Designing a nanobody against an Immunity protein 35 domain-containing protein

The target is an Immunity protein 35 domain-containing protein from Flavobacteriales.

Target sequence: MHTKEQARAKMQRFVDYQNNLIVWNGRGEPDVVIYDHLTEDHPFGWVFYWQVKNIKEDFSNFLAGNGPIIIERDTLNVYKMMTAISTEENIELYKKDKNKLLQLEEDQDGFFDPVNT

Starting nanobody, numbered sequentially along the chain: QVKLQESGGGLVQPGESLTLSCAVSVRFLGEFVEGWYRQAPGKQREMVASILNDKILKYLDSVKGRFTVSRDNTKNTVKLQMNSLKPEDTAIYYCNAKDFRGRRRDDYWGQGTQVTVSS

Every structure and binding outcome here is computed rather than measured.

1. The first variant is G30I/S50T. The binder's G30, in CDR1, forms a backbone-to-backbone hydrogen bond with target T83, and its S50, in CDR2, grazes target F59. The predicted call: worse. The variant has no reliable modelled pose. Both swaps add branching close to the backbone, which may crowd the interface. The starting design stays.

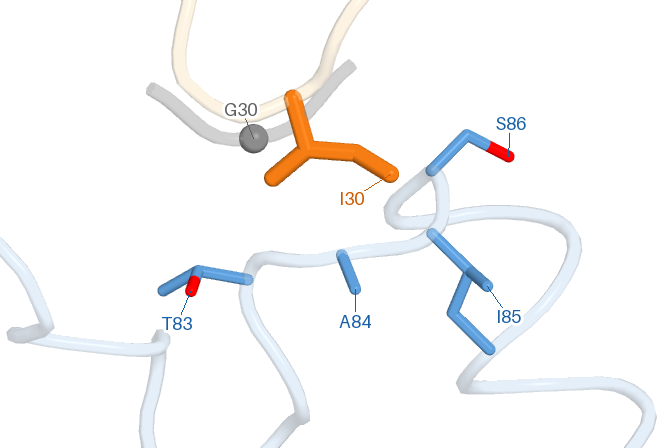
G30I near target T83 and A84, overlaid on the earlier pose, with the old side chain gray, the new one orange and target residues blue. Dashes in these pictures mark polar contacts in a single prediction; the text goes by what most predictions agree on, which may be fewer bonds.

2. G30R/N53K changes the same glycine along with the binder's N53, a CDR2 residue with no lasting target contact. The pair is likely a setback for predicted binding. Again the placement is uncertain. Long, positively charged side chains may be hard to accommodate here, but their effects cannot be separated.

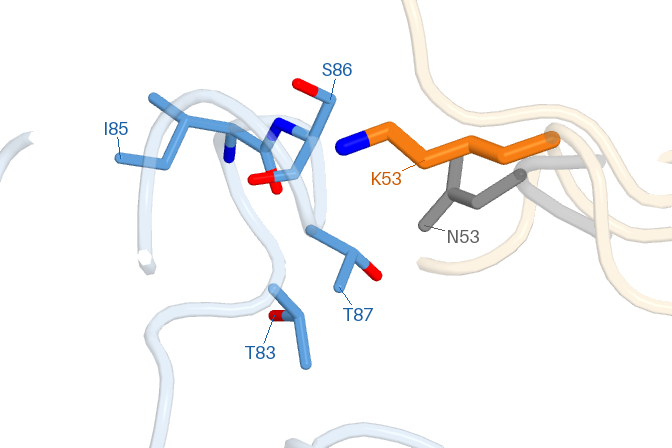
N53K near target T83, S86 and T87, overlaid on the earlier pose.

3. E31K/K58E reverses two binder charges. E31 rests against target A64 and T83 and hydrogen-bonds to T83, while K58 hydrogen-bonds to the backbone of target I55. Swapping these in is expected to leave a weaker binder. No dependable pose emerges. Lysine donates hydrogen bonds and glutamate accepts them, so each position may lose its match with its partner.

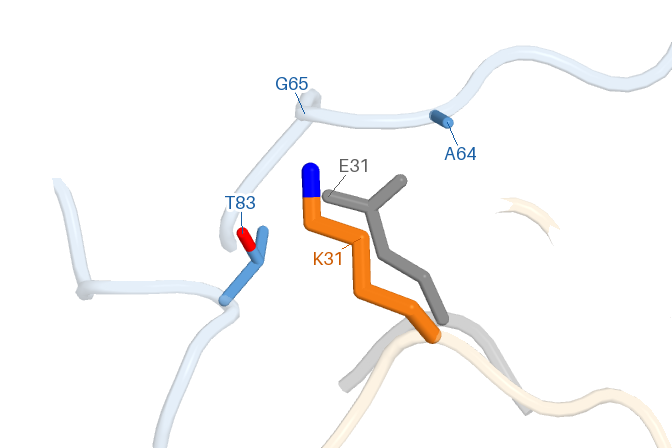
E31K with target A64, G65 and T83.

4. E31D/D54Y shortens the binder's acid beside target A64 and T83 and replaces D54, a CDR2 residue without a steady partner. This sequence is predicted to bind far more tightly and becomes the best design so far. D31 keeps the glutamate's contacts and adds a hydrogen bond to the target's G65 backbone. Y54 lies against target Y49, P68, S86 and T87 and hydrogen-bonds to the backbone of M82, T83 and I85.

The pose also shifts. Binder R27 gains a salt bridge to target E89, binder L29 meets target S86, and binder L52 meets target I55. The framework's Y37 and M47 leave target E57, and binder L57 leaves target F62. A ring that can both bury surface and hydrogen-bond plausibly suits this partly aromatic, partly polar patch, although neither swap is tried alone.

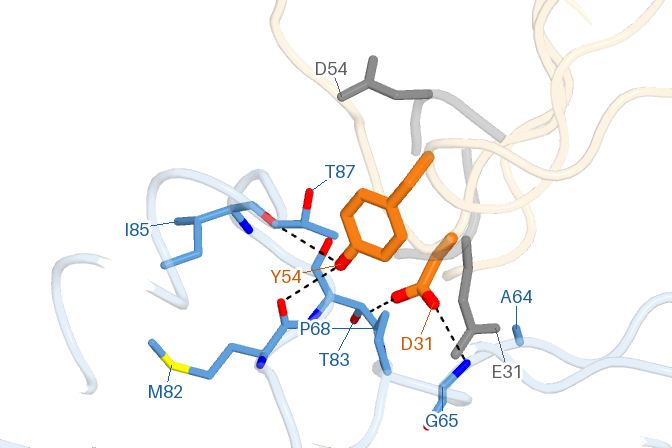
D54Y and E31D with target A64, G65, P68 and T83, the old binder overlaid on the new pose.

5. In F32Y/K55G, the binder's F32 only brushes target F62, whereas its K55 leans on target L38 and Y49 and forms a salt bridge with E40. On inspection, the pair impairs predicted binding and is dropped. Y32 remains marginal and G55 has no steady contact. Binder R27 also loses its salt bridge, and binder D31 parts from target T83. These combined losses may account for the decline.

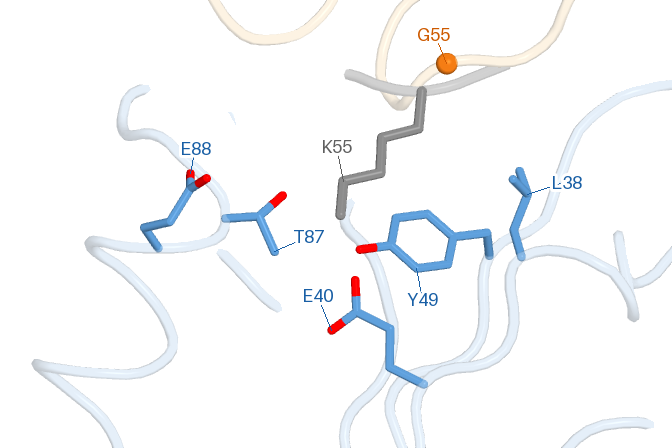
K55G with target L38, E40 and Y49.

6. G30P/L52V/I56A alters the binder's glycine at target T83 and two CDR2 residues: L52, which touches target I55, F59 and F62, and I56, which touches target Y35 and Q51. If these swaps go ahead, the best design so far is expected to remain much the better binder. The variant cannot be placed reliably. Proline restricts the backbone and lacks an amide hydrogen, while the smaller side chains may leave gaps.

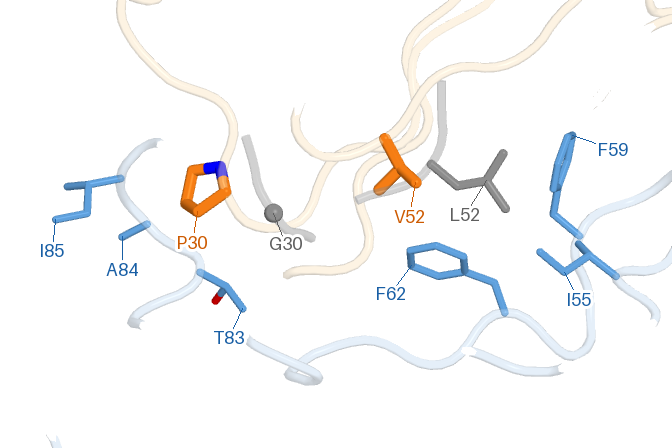
G30P and L52V with target I55, F59, F62 and T83, overlaid on the earlier pose.

7. S50N/K55T replaces the binder's S50, now resting on target F59, and the lysine that reaches target L38, Y49 and E40. The predicted call: far worse. With no trustworthy pose, the cause is uncertain. Threonine cannot form the salt bridge, and the larger, polar asparagine may fit poorly against the phenyl ring.

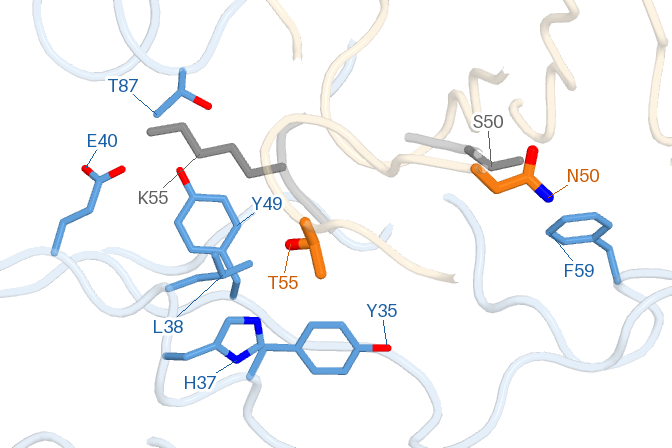
K55T and S50N with target L38, E40, Y49 and F59.

8. D31T/N53S/K55Y changes the binder's D31, beside target A64, G65 and T83, and again its K55. It also shortens N53, which in the current pose touches target F62 and hydrogen-bonds to Q51 and N66. The combination is likely a major setback for predicted binding. The pose is unresolved, perhaps because several polar contacts are disturbed at once.

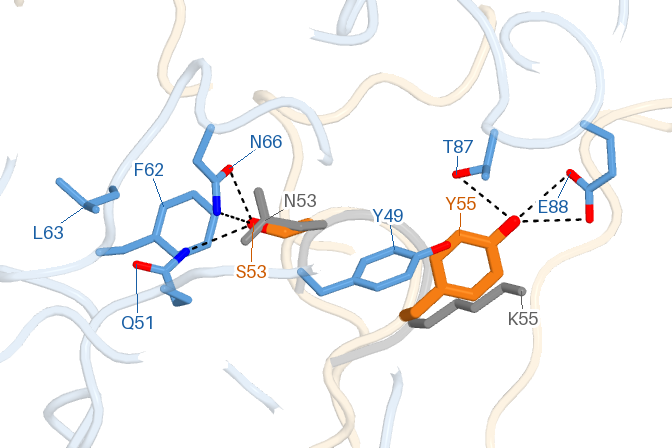
N53S and K55Y with target Y49, Q51, F62 and N66.

9. G30V/L52K/N53Y replaces the binder's glycine at target T83, its leucine among target I55, F59 and F62, and its asparagine at target Q51 and N66. Swapping these in is predicted to give a much weaker binder. No convincing arrangement is found. Burying a lysine charge among nonpolar side chains could be costly, as could the added bulk at 30 and 53.

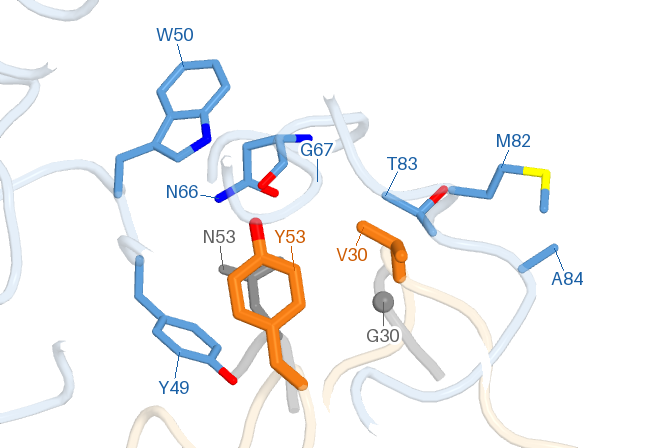
N53Y and G30V with target Y49, N66 and T83, overlaid on the earlier pose.

10. L52T/K55G/K58L changes three CDR2 residues. L52 contacts target I55, F59 and F62; K55 contacts target L38, Y49 and E40; and K58 touches target F59 and hydrogen-bonds to the I55 backbone. This sequence is modelled as binding more tightly and becomes the best design so far.

T52 retains only target F62, and G55 has no steady partner, but L58 settles against target I55 and F59, and binder I56 also reaches I55. Binder N53 loses target Q51 and F62, and binder Y54 loses its bond to target M82. Leucine plausibly suits the hydrophobic patch better than lysine, though no swap is isolated. K55G also appears in variant 5, so its effect may depend on its companions, and the salt bridge to E40 seems dispensable.

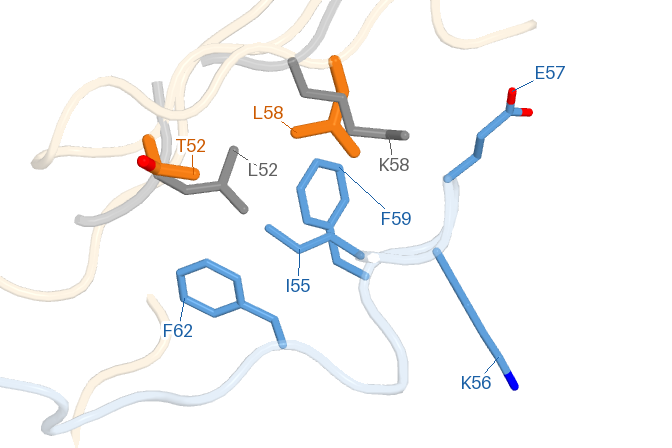
K58L and L52T with target I55, F59 and F62.

11. G30D/V33K introduces charges into CDR1, where G30 bonds to the target's T83 backbone and V33 nestles against target F59 and F62. A look at the prediction shows severely impaired binding. The variant has no settled pose. Lysine may be a poor substitute for a compact nonpolar group beside these rings, and aspartate may crowd position 30.

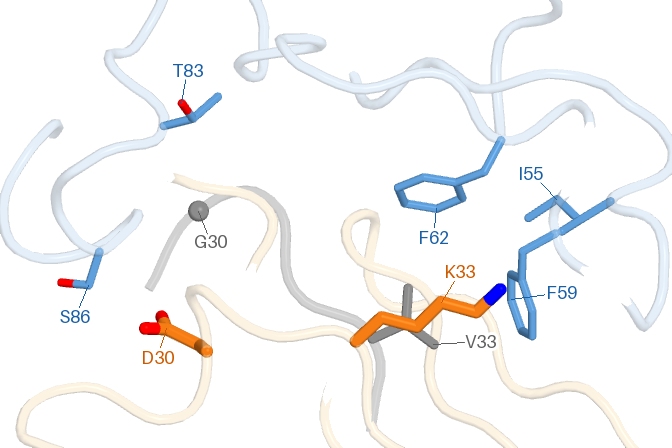
G30D and V33K with target F59, F62 and T83, overlaid on the earlier pose.

12. In L29F/Y54H/Y59K, the binder's L29 now touches target I85, its Y54 lies against target Y49, N66 and P68, and its Y59 has no regular partner. If these go ahead, the best design so far is expected to stay the better binder. F29 spreads across target A84, I85 and S86. H54 keeps Y49 and P68 and hydrogen-bonds to N66, binder K59 stays free, and binder M47 reaches target F59. These contacts do not explain the loss, though histidine offers less nonpolar surface than tyrosine.

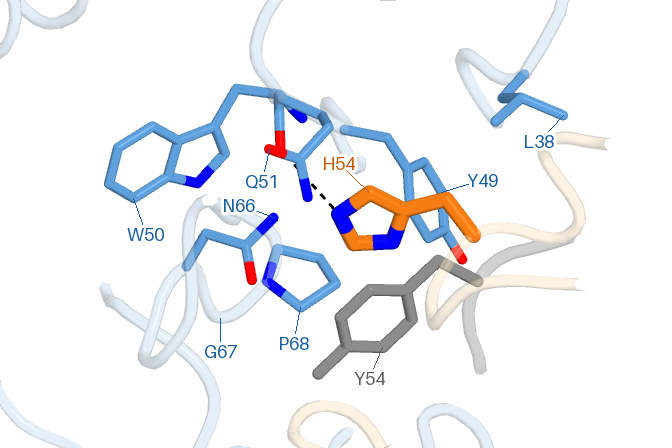
Y54H with target Y49, N66 and P68.

13. L29I/D99L reshapes the binder's leucine beside target I85 and replaces D99, a CDR3 residue with no consistent target contact. The predicted call: better, and both swaps are carried forward. I29 touches target A84 instead, L99 has no steady partner, and binder I56 loses target I55. The contacts give no clear reason; an effect on loop shape or charge is possible.

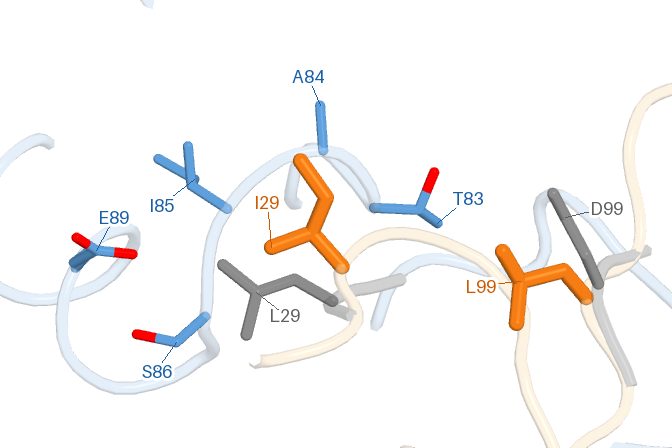
L29I and D99L with target A84, I85 and S86.

14. L58R/F100T replaces the binder's L58, against target I55 and F59, and its CDR3 residue F100, against target F59 and F62. The pair is likely a large setback for predicted affinity. Its pose is unreliable. Both swaps put polar groups at the same hydrophobic patch, probably leaving it less well covered.

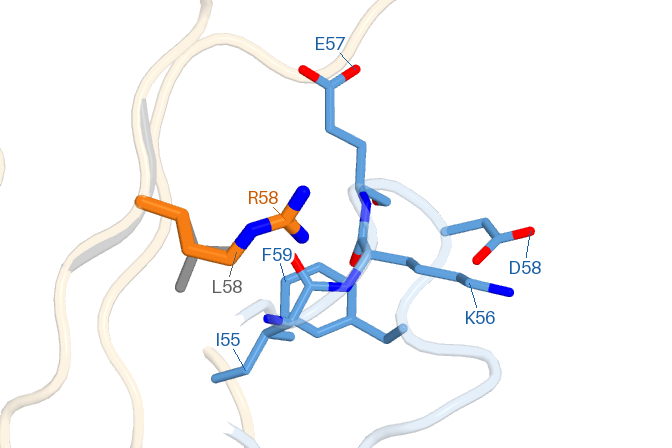
L58R with target I55, E57 and F59, overlaid on the earlier pose.

15. G30Y/I56M changes the binder's glycine at target T83 and its isoleucine against target Y35 and Q51. Swapping these in is expected to weaken binding greatly. M56 keeps the same partners, and binder F100 gains target A64, but Y30 merely skims T83 and the backbone hydrogen bond is gone. The ring may prevent a close approach, although methionine could also contribute.

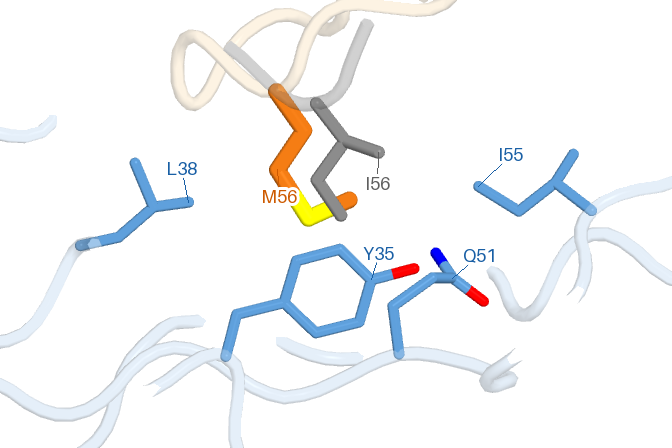
I56M with target Y35, L38, Q51 and I55.

16. I56G/F100K removes the binder's side chain at target Y35 and Q51 and replaces its ring at target F59 and F62. This sequence is predicted to bind far more loosely. It cannot be positioned with confidence. Glycine probably leaves a gap, while lysine brings a charge to an aromatic surface.

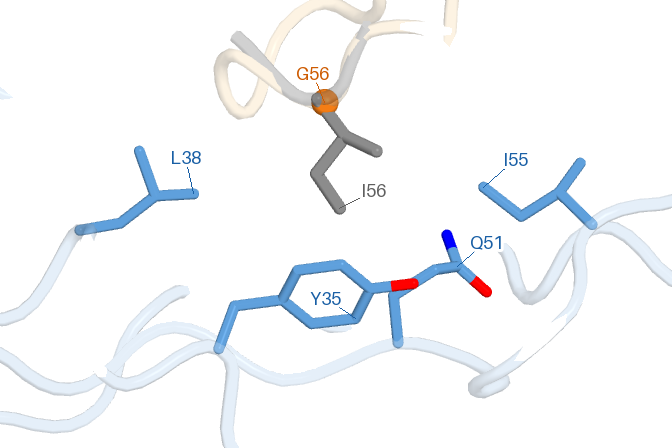
I56G with target Y35 and Q51, overlaid on the earlier pose.

17. G30M/T52L replaces the binder's glycine at target T83 and restores leucine where T52 touches target F62. On examination, the pair sharply impairs predicted binding. Yet M30 keeps the backbone bond and contacts target P68, T83 and T87, while L52 regains target I55 and F59. Binder R27, D31 and N53 recover polar links to target E89, T83 and N66, respectively, although D31 leaves A64. The contacts do not explain this result. Strain at position 30 is possible, since glycine adopts backbone shapes that other residues resist.

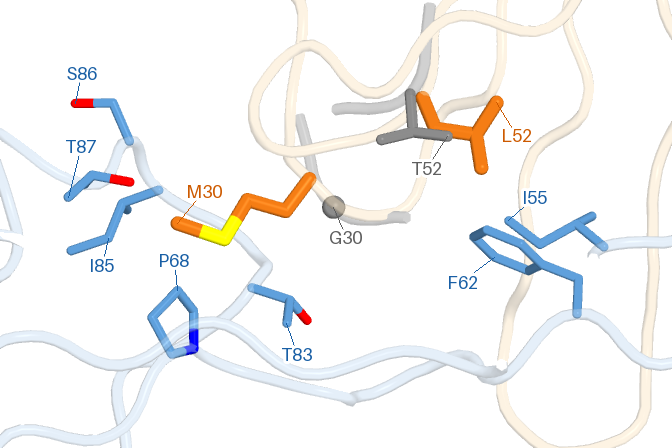
G30M and T52L with target I55, F62, P68, T83 and T87.

18. F28L/R103G/R104E changes one CDR1 residue and two in CDR3, none in steady contact with the target. If these go ahead, the best design so far is predicted to be outperformed, so they are kept. The new residues also lack steady contacts, and binder D31 stops resting against target T83. Any benefit is probably indirect, perhaps through loop shape or reduced positive charge.

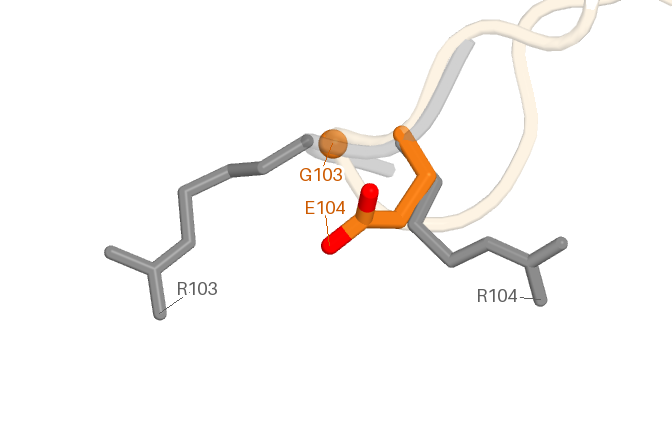
R103G and R104E, with no target residue close enough to be drawn.

Variant 18 is the best overall, with a confidently modelled interface and far better predicted binding than the start. It carries F28L/L29I/E31D/L52T/D54Y/K55G/K58L/D99L/R103G/R104E.

Final sequence: QVKLQESGGGLVQPGESLTLSCAVSVRLIGDFVEGWYRQAPGKQREMVASITNYGILLYLDSVKGRFTVSRDNTKNTVKLQMNSLKPEDTAIYYCNAKLFRGGERDDYWGQGTQVTVSS

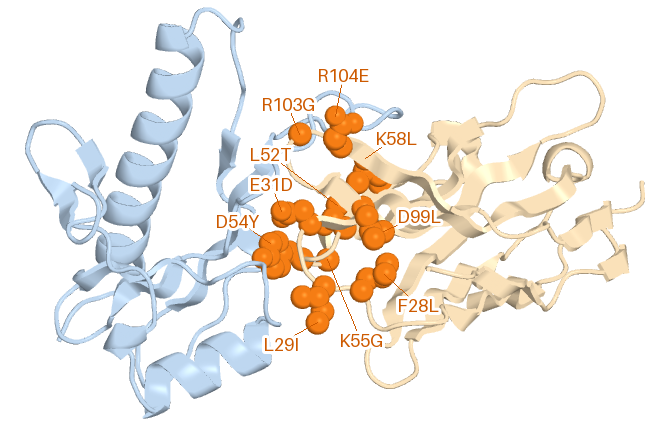
The whole final complex, with the target pale blue, the binder pale orange and side chains that differ from the start as orange spheres.

The predictions favor nonpolar cover for the target's I55, F59 and F62, supplied by binder V33, L58 and F100, with small S50 and T52 and the chain of K98 alongside. They also favor tyrosine at binder position 54, against target Y49, N66 and P68, and isoleucine at 56, against target Y35 and Q51. In CDR1 they favor glycine at 30, bonded to the target's T83 backbone, and a short acid at 31, beside target A64 and G65. Nearby, binder M47 touches target E57, and binder R105 hydrogen-bonds to the target's D58 backbone.

The predictions disfavor any tested side chain at binder position 30, shrinking 56, and introducing charged or polar residues at 33, 58 or 100. Added contacts alone do not ensure better predicted binding. Because every variant combines swaps, these preferences for individual positions remain inferences.